# Substitutions in a minibinder against a TetR-family regulator

The binder covered a surface of helices and connecting loops on a TetR-family regulatory protein from Actinomycetes, where nonpolar side chains lay among charged ones and exposed backbone.

Target sequence: MALADMIAARRPQRIDARRNFDAVLAAAEAAFTELGAEVSMEEIAKRAGVGVATLYRNFPTRADLMECVYMVSVDELVRYGHGIDPTDPHAALVDWLRHLVTHLATKHVLTAVLTRESRAYQPSREAIYAVADPLFARAQQAGEVRADVDADDVMRLIFAATAGTYRDDAQRERAVQIILDGIRPTRTTPA

Starting binder, 65 residues: ERKLLSKEEIRKSIKSLRKSAGDNPRLIRMVDQLEASIDNPDVSDAEVNAQYDALLRNIQAWHLQ

Structure prediction before any mutation:
């Protein structure tokens, strides 16, 4: 099942229920970040301004809530990618890759509740690559990305760079910039 | 900027982090190191939090690859 379908299956249609649903997701992400992976459903309900019964009505289990928080965060990244102006393929690709780096650097805490067996991880990865693949293909077809790499090559470097430990933010930024420079065509044009 | 978690708050996550590490030897070693650091009074909360965040970033990368 695609990521968007999994989210749509959980989101209520009634506007007041949807507002509670969205408030719970935002509160859960903030609480998870501030208080850790083991934050209680009661604390999340308090932060969201909803009753505990309302919380369980929307999310019958803790696992349901945390998977949905993760999936919605990835969906936001995917929607950003779909909204990028494709007119300049290289700029569109770089814009999305930089947004992905920011997402990975700030949302890593959401992985604390996901196991390898989580049903959210594969649809999320597929959704990310569904954005990346056409951006890479368009930039390559325009002659602005080297022909001997594919999206998987570059995405693995981005994931590794984001996972790395750095002295400071400037070192991390240089690592990302090296990757972005490295995907440019390898052929030089005489001055 | 994330608020530092106590060692005991992070300890509560060790079981789930081992499940997330699965059979990946590098991730398993990172969980072992984190647990040892939690148990070592000479390791600061700041260093334990840095190890915790690094582990989470590496789990994220592994799930997305």
């Amino acid at each position: 099942m695609a990521l968007a379908d999994m989210i749509a299956a959980r989101r209520p249609q009634r506007i007041d229920a949807r507002r509670n649903f969205d408030a719970v997701l935002a509160a859960a992400e903030a609480a998870f970040t501030e208080l850790g992976a083991e934050v209680s459903m009661e604390e999340i309900a308090k932060r969201a301004g909803v009753g505990v019964a309302t919380l369980y009505r929307n999310f019958p289990t803790r696992a349901d809530l945390m998977e949905c928080v993760y999936m919605v965060s990835v969906d936001e990244l995917v929607r950003y990618g779909h909204g990028i102006d494709p007119t300049d393929p290289h700029a569109a690709l770089v814009d999305w890759l930089r947004h992905l780096v920011t997402h990975l650097a700030t949302k890593h805490v959401l992985t604390a509740v996901l196991t390898r067996e989580s049903r959210a991880y594969q649809p999320s990865r597929e959704a990310i690559y569904a954005v990346a693949d056409p951006l890479f293909a368009r930039a390559q077809q325009a002659g602005e990305v080297r022909a001997d790499v594919d999206a998987d090559d570059v995405m693995r470097l981005i994931f590794a760079a984001t996972a790395g430990t750095y002295r400071d933010d400037a070192q991390r930024e240089r690592a990302v910039q090296i990757i972005l420079d490295g995907i440019r065509p390898t052929r030089t044009t005489p001055a | 900027e994330r608020k530092l978690l106590s060692k005991e708050e992070i300890r509560k996550s060790i079981k789930s982090l081992r499940k997330s590490a699965g059979d990946n030897p590098r991730l398993i070693r990172m969980v072992d190191q984190l647990e040892a650091s939690i148990d070592n009074p000479d390791v600061s909360d700041a260093e334990v939090n840095a190890q915790y965040d690094a582990l989470l970033r590496n789990i994220q990368a592994w799930h997305l690859q």

Structures and outcomes were all computed, so every statement about binding is a prediction and none is a measurement. Each design was built from and compared with the reference, meaning the best design up to that point. All substitutions were in the binder.

## Design 1: p.Arg2Met, p.Leu5Gln, p.Ser16Asp, p.His63Leu

This variant gained predicted affinity and became the reference. In helix 3, His63 had rested against target Arg116, whereas Leu63 reached target Thr111, Leu114, Thr115, Arg116 and Tyr121. Its backbone hydrogen bond moved from target Arg125 to Tyr121. Met2 left target Thr33 for Gly36 and Val109, Gln5 loosened its contacts, and Asp16 brought a like charge near target Glu38. Leucine's broader nonpolar contact plausibly helped, although it was not tested alone.

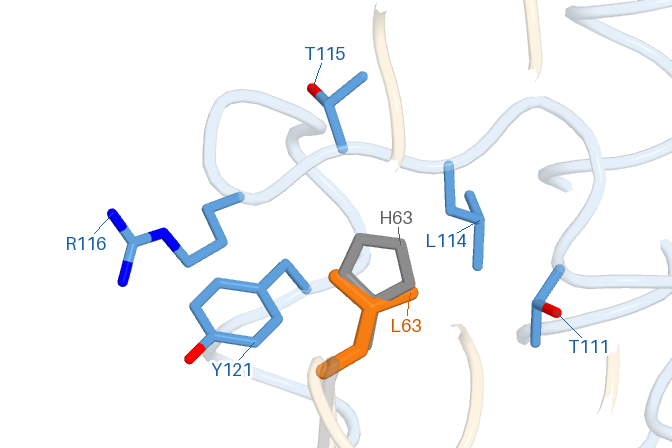
Position 63 in p.His63Leu, with the old side chain gray, the new one orange, and target Thr111, Leu114, Thr115, Arg116 and Tyr121 blue. These views use one predicted model apiece and draw its polar contacts as dashes; the description keeps to bonds found in a majority of the models.

## Design 2: p.Glu1Asp, p.Asp23Met, p.Tyr52Ile, p.Leu63His

Against the reference, this variant was at a large disadvantage in predicted binding. His63 hydrogen-bonded to target Arg116 and still met Tyr121, but gave up Thr111, Leu114 and Thr115. The other substituted positions had little or no target contact, so the polar ring's poorer coverage of this patch was the likeliest cause.

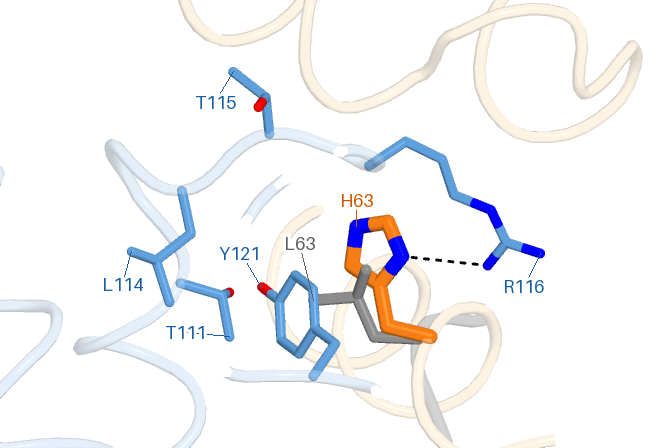
The p.Leu63His substitution beside target Thr111, Leu114, Thr115, Arg116 and Tyr121.

## Design 3: p.Asp16Ile, p.Asp23Ser, p.Gln60Ile, p.Leu64Arg

When these substitutions were introduced, the modelled complex was far weaker, and the binder could not be placed reliably. In the reference, helix 3 residue Gln60 had hydrogen-bonded to the backbone of target Leu104, which an isoleucine side chain cannot do. Leu64 had lain against target Phe159, where a charged arginine may have fitted poorly. Neither explanation was isolated.

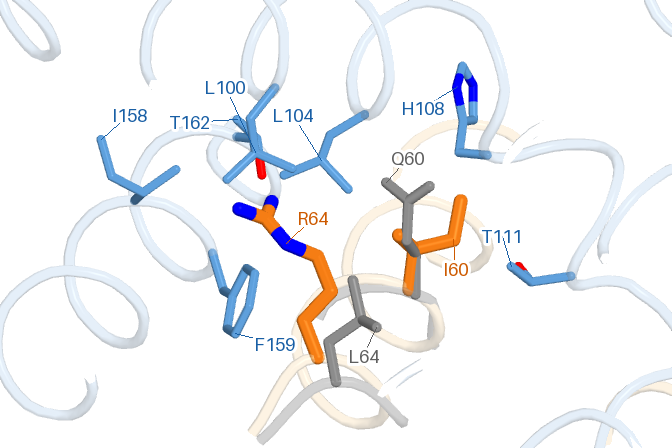
The p.Gln60Ile and p.Leu64Arg substitutions laid onto the earlier pose, near target Leu104, His108, Thr111 and Phe159.

## Design 4: p.Glu1Ser, p.Ser20Val

The double variant lost predicted affinity. Ser20, in helix 1, had hydrogen-bonded to the backbone of target Ala112 and Leu114. Valine, lacking a hydroxyl, only grazed target Leu114 and Arg116. Ser1 gave up a marginal contact and Met2 left target Gly36, but the missing hydrogen bonds seemed the greater cost.

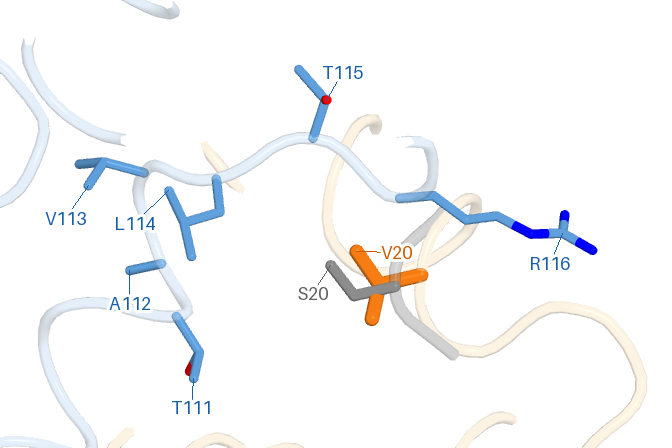
The p.Ser20Val substitution beside target Ala112, Leu114 and Arg116.

## Design 5: p.Glu1Ser, p.Ile10Val, p.Leu17Ser, p.Asp39Asn

In predicted binding, the advantage went to the variant, which became the reference. The contacts did not explain why. Ser1 brushed target Thr33 and Glu34 as glutamate had, Ser17 lost a faint contact with target Ala112, and positions 10 and 39 stayed off the interface. The presence of p.Glu1Ser here further implicated Val20 in design 4.

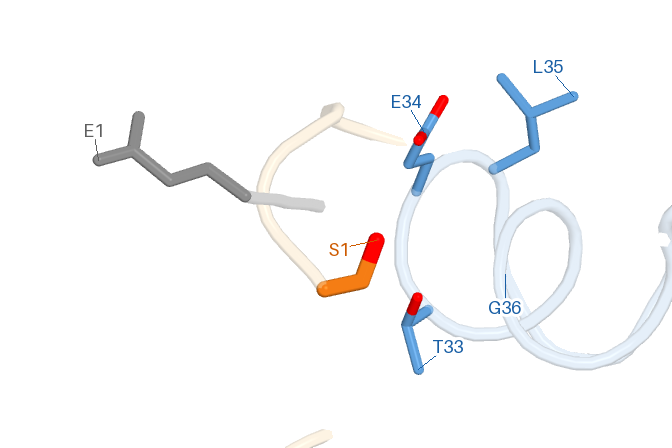
The p.Glu1Ser substitution near target Thr33 and Glu34, with the old binder laid onto the new pose.

## Design 6: p.Lys3Arg, p.Lys12Leu, p.Ser13Pro, p.Tyr52Leu

With these substitutions, the predicted complex was weaker. Arg3 kept the contact with target Leu35, and Leu52 made no steady contact. Beside target Glu38, Leu12 removed a complementary charge and Pro13 removed serine's hydrogen bond. Proline may also have distorted helix 1, and Leu63 lost touch with target Thr111.

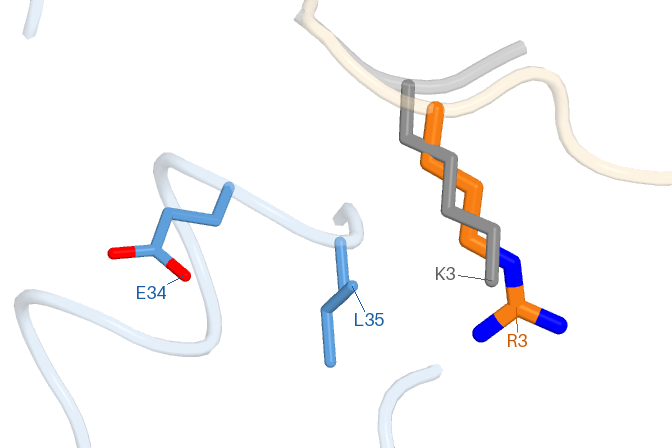
The p.Lys3Arg substitution beside target Glu34 and Leu35.

## Design 7: p.Met2Leu, p.Tyr52Lys, p.Ala54Gly, p.Gln60Glu

This variant had lower predicted affinity than the reference. Glu60 still lay against target Leu104, His108 and Thr111 but lost the bond to the Leu104 backbone, probably because a carboxylate lacks the amide's hydrogen-bond donor. The other substitutions removed only faint contacts, although glycine may have destabilized helix 3.

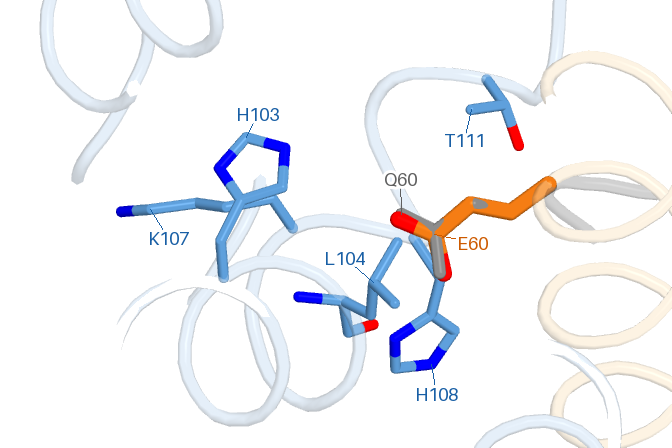
The p.Gln60Glu substitution among target Leu104, His108 and Thr111.

## Design 8: p.Glu9Thr, p.Ala61Leu

Predicted binding favored this pair over the reference, and both were carried forward. In helix 3, Ala61 had touched target Phe159, and the longer leucine also reached Ala163. In helix 1, Thr9 settled against target Glu38, which the like-charged Glu9 had only skimmed. Better nonpolar filling and reduced repulsion could each have contributed. Leu64 also gained contact with target Leu104, while Asn58 lost its bond to the target Ala163 backbone.

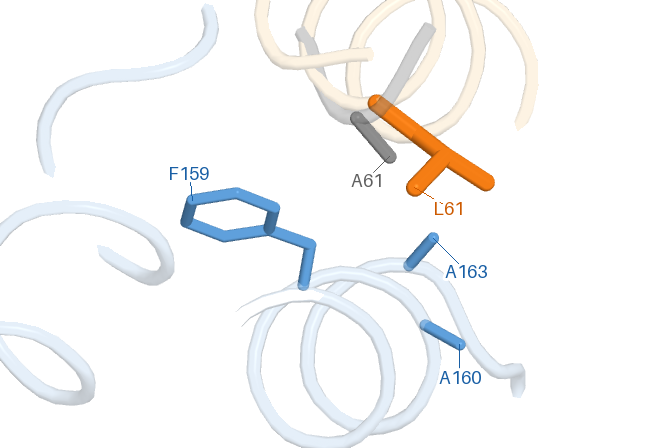
The p.Ala61Leu substitution beside target Phe159, Ala160 and Ala163.

## Design 9: p.Met2Leu, p.Arg57Val, p.Trp62Tyr, p.Gln65Met

Introducing these substitutions weakened the modelled complex. Arg57, in helix 3, had hydrogen-bonded to target Thr165 and the backbone of Ala163 and Gly164. Valine kept the contacts with target His108 and Ala163 but none of those bonds, a likely cost. Leu2 remained peripheral, Tyr62 preserved the interactions with target Arg116, and Met65 added contacts with target Arg156 and Phe159.

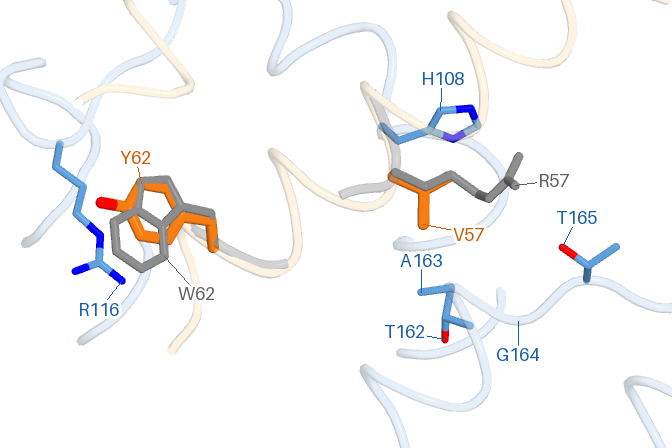
The p.Arg57Val and p.Trp62Tyr substitutions near target His108, Arg116, Ala163, Gly164 and Thr165.

## Design 10: p.Leu61Phe, p.Gln65Phe

The doubly aromatic variant lost predicted affinity. Phe61 stayed against target Phe159 but exchanged Ala163 for Ala160. At the C terminus, Phe65 met target Met155, Arg156 and Phe159, and its backbone bond moved from target Arg125 to Arg116. Leu64 lost target Leu104, suggesting that the bulky rings had shifted the helix end.

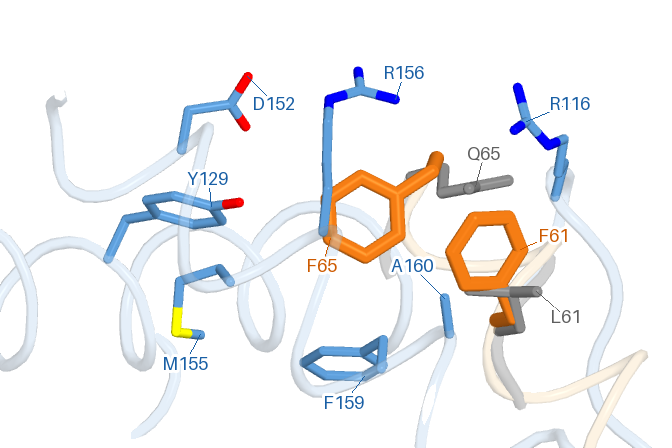
The p.Gln65Phe and p.Leu61Phe substitutions near target Met155, Arg156, Phe159 and Ala160.

## Design 11: p.Met2Leu, p.Lys3Met, p.Gln60Asn, p.Leu64Thr

The reference held a large predicted advantage over this variant, for which no dependable binding arrangement emerged. Asn60 retained an amide but may have been too short to reach the target Leu104 backbone. Thr64 offered less nonpolar surface than the leucine that had spanned target Leu104 and Phe159. The N-terminal substitutions could not be excluded as causes.

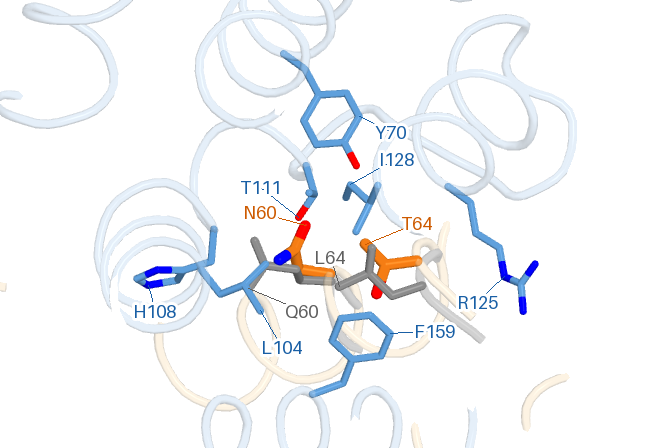
The p.Gln60Asn and p.Leu64Thr substitutions laid onto the earlier pose, near target Leu104, His108, Thr111 and Phe159.

## Design 12: p.Val10Ile, p.Ser17Leu, p.Asn39Asp, p.Gln65Ala

Once these substitutions were made, the predicted complex was weaker. The first three reversed changes from design 5 at positions with little or no target contact. Ala65 kept the backbone bond to target Arg125 and added one to Arg156, while Leu64 lost target Leu104. These mixed changes gave no clear explanation.

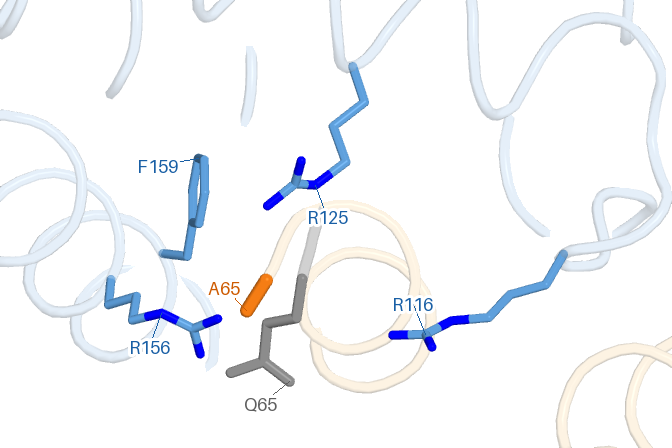
The p.Gln65Ala substitution near target Arg125, Arg156 and Phe159.

## Design 13: p.Ser20Ala, p.Gln65Ala

The double alanine variant lost predicted affinity. Ala20 could not make serine's hydrogen bond to the target Leu114 backbone and only brushed Leu114 and Thr115. Ala65 behaved as in design 12, again with Leu64 parting from target Leu104, so either substitution could have been responsible.

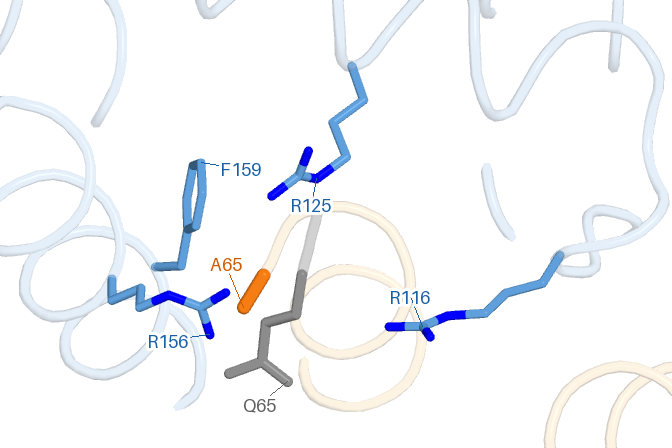
The p.Gln65Ala substitution beside target Arg116, Arg125 and Arg156.

## Design 14: p.Lys12Thr, p.Lys19Gln, p.Gln60Glu, p.Gln65Ile

In predicted binding, the reference came out ahead of this variant. Thr12 gained a hydrogen bond to target Glu38, and Gln19 stayed marginal at target Thr115. Glu60 again lacked the bond to the target Leu104 backbone, while Ile65 traded its backbone bond to target Arg125 for contact with Arg156. Those losses may have outweighed the new bond.

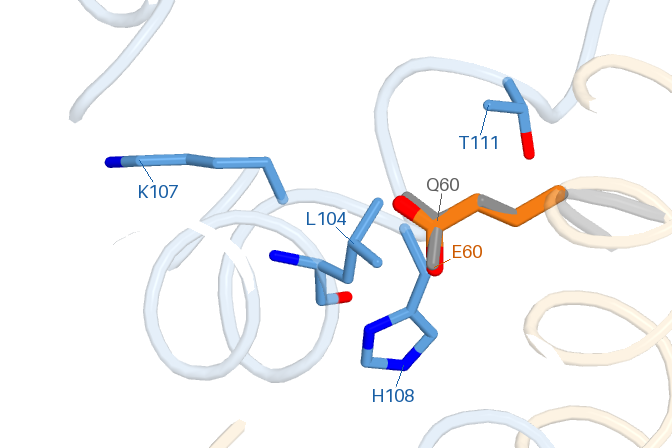
The p.Gln60Glu substitution near target Leu104, Lys107, His108 and Thr111.

## Design 15: p.Ser20Asp, p.Gln65Ser

With this pair in place, the modelled complex was far weaker. Ser65 kept the backbone bond to target Arg125, but Asp20 bonded to the backbone of target Arg116 instead of Leu114. Target Glu38 lost binder Lys12 and Ser13 and bonded to Ser6 and Thr9 instead. This suggested that the carboxylate, unable to replace serine as a donor, had displaced helix 1.

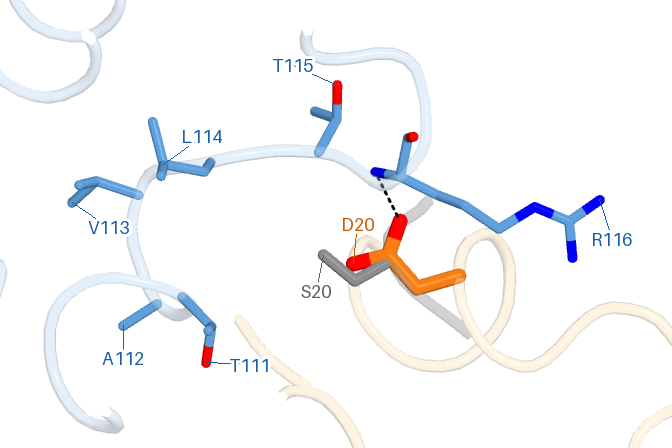
The p.Ser20Asp substitution beside target Leu114, Thr115 and Arg116.

## Design 16: p.Lys3Glu, p.Arg57Glu

The charge-reversed variant lost predicted affinity. Glu3 exchanged contact with target Leu35 for a backbone-to-backbone bond with Glu34. Glu57 formed a salt bridge with target Arg172 but gave up the hydrogen bonds to Ala163, Gly164 and Thr165. The new ion pair apparently did not make up for arginine's donors.

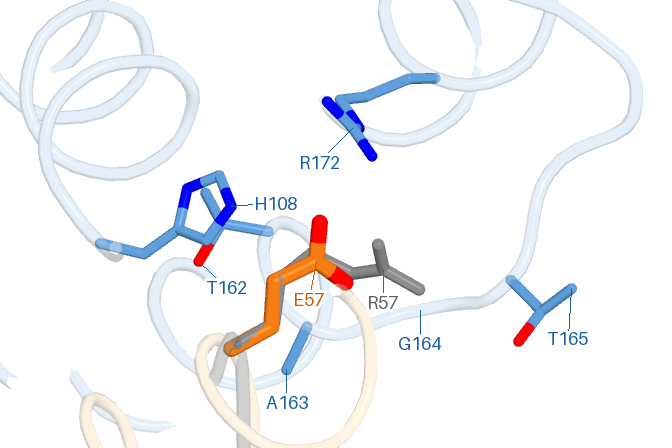
The p.Arg57Glu substitution near target Ala163, Gly164, Thr165 and Arg172.

## Design 17: p.Ser20Met, p.Arg57Gln, p.Leu63Met, p.Leu64Ile

Predicted binding strongly favored the reference, and the variant's position on the target was uncertain. Met20 removed the hydroxyl that had bonded to target Leu114, and Gln57 shortened the side chain that had reached target Thr165. Met63 and Ile64 remained nonpolar but differed in shape from the leucines. No single cause could be assigned.

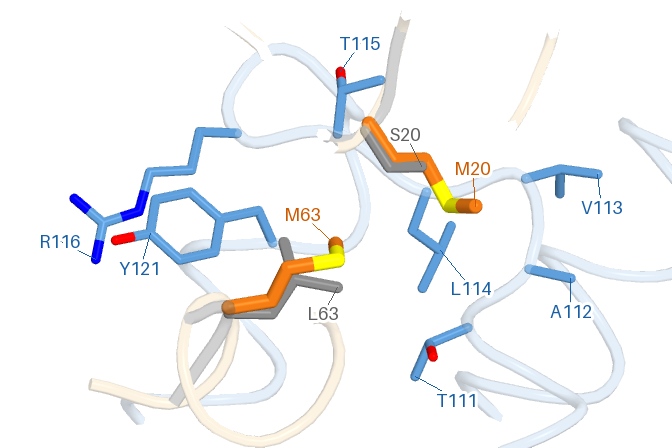
The p.Leu63Met and p.Ser20Met substitutions laid onto the earlier pose, near target Thr111, Leu114, Arg116 and Tyr121.

## The best design and what the target favored

Design 8, which also carried the substitutions from designs 1 and 5, was the best overall. Its predicted binding was far better than that of the starting binder, and its interface was modelled with confidence.

Final binder: SMKLQSKETVRKSIKDSRKSAGDNPRLIRMVDQLEASINNPDVSDAEVNAQYDALLRNIQLWLLQ

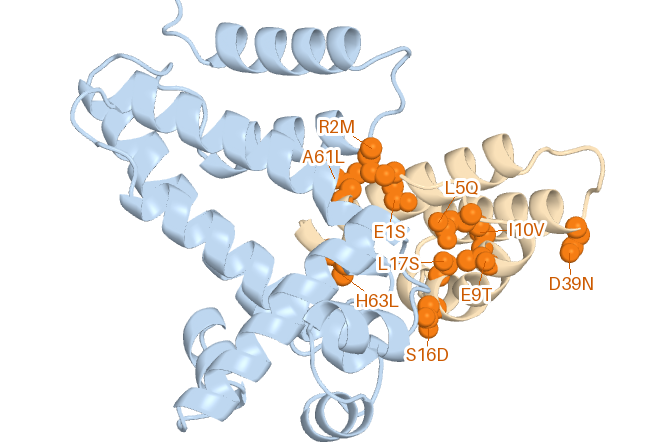
The whole final complex, with the target pale blue, the binder pale orange, and side chains that differ from the start as orange spheres.

The predictions favored an interface carried mainly by binder helix 3, with leucines on the target's nonpolar patches. Leu56 lay against target His108, Val109 and Ala112, Leu61 against Phe159 and Ala163, Leu63 against Thr111, Leu114 and Tyr121, and Leu64 against Leu104 and Phe159.

They also favored hydrogen-bond donors of the right length facing exposed target backbone: binder Ser20 for target Leu114, Gln60 for Leu104, and Arg57 for Ala163 and Gly164. Target Glu38 was best accommodated with Thr9, Lys12 and Ser13 in helix 1, although the like-charged Asp16 was tolerated.

Because substitutions always came in groups, these preferences remained inferences. On that evidence, the changes to avoid were histidine at binder position 63, added aromatic bulk at 61 and 65, acidic or nonpolar replacements at 20, 57 and 60, and any tested replacement of Leu64 or Gln65, even one that added contacts.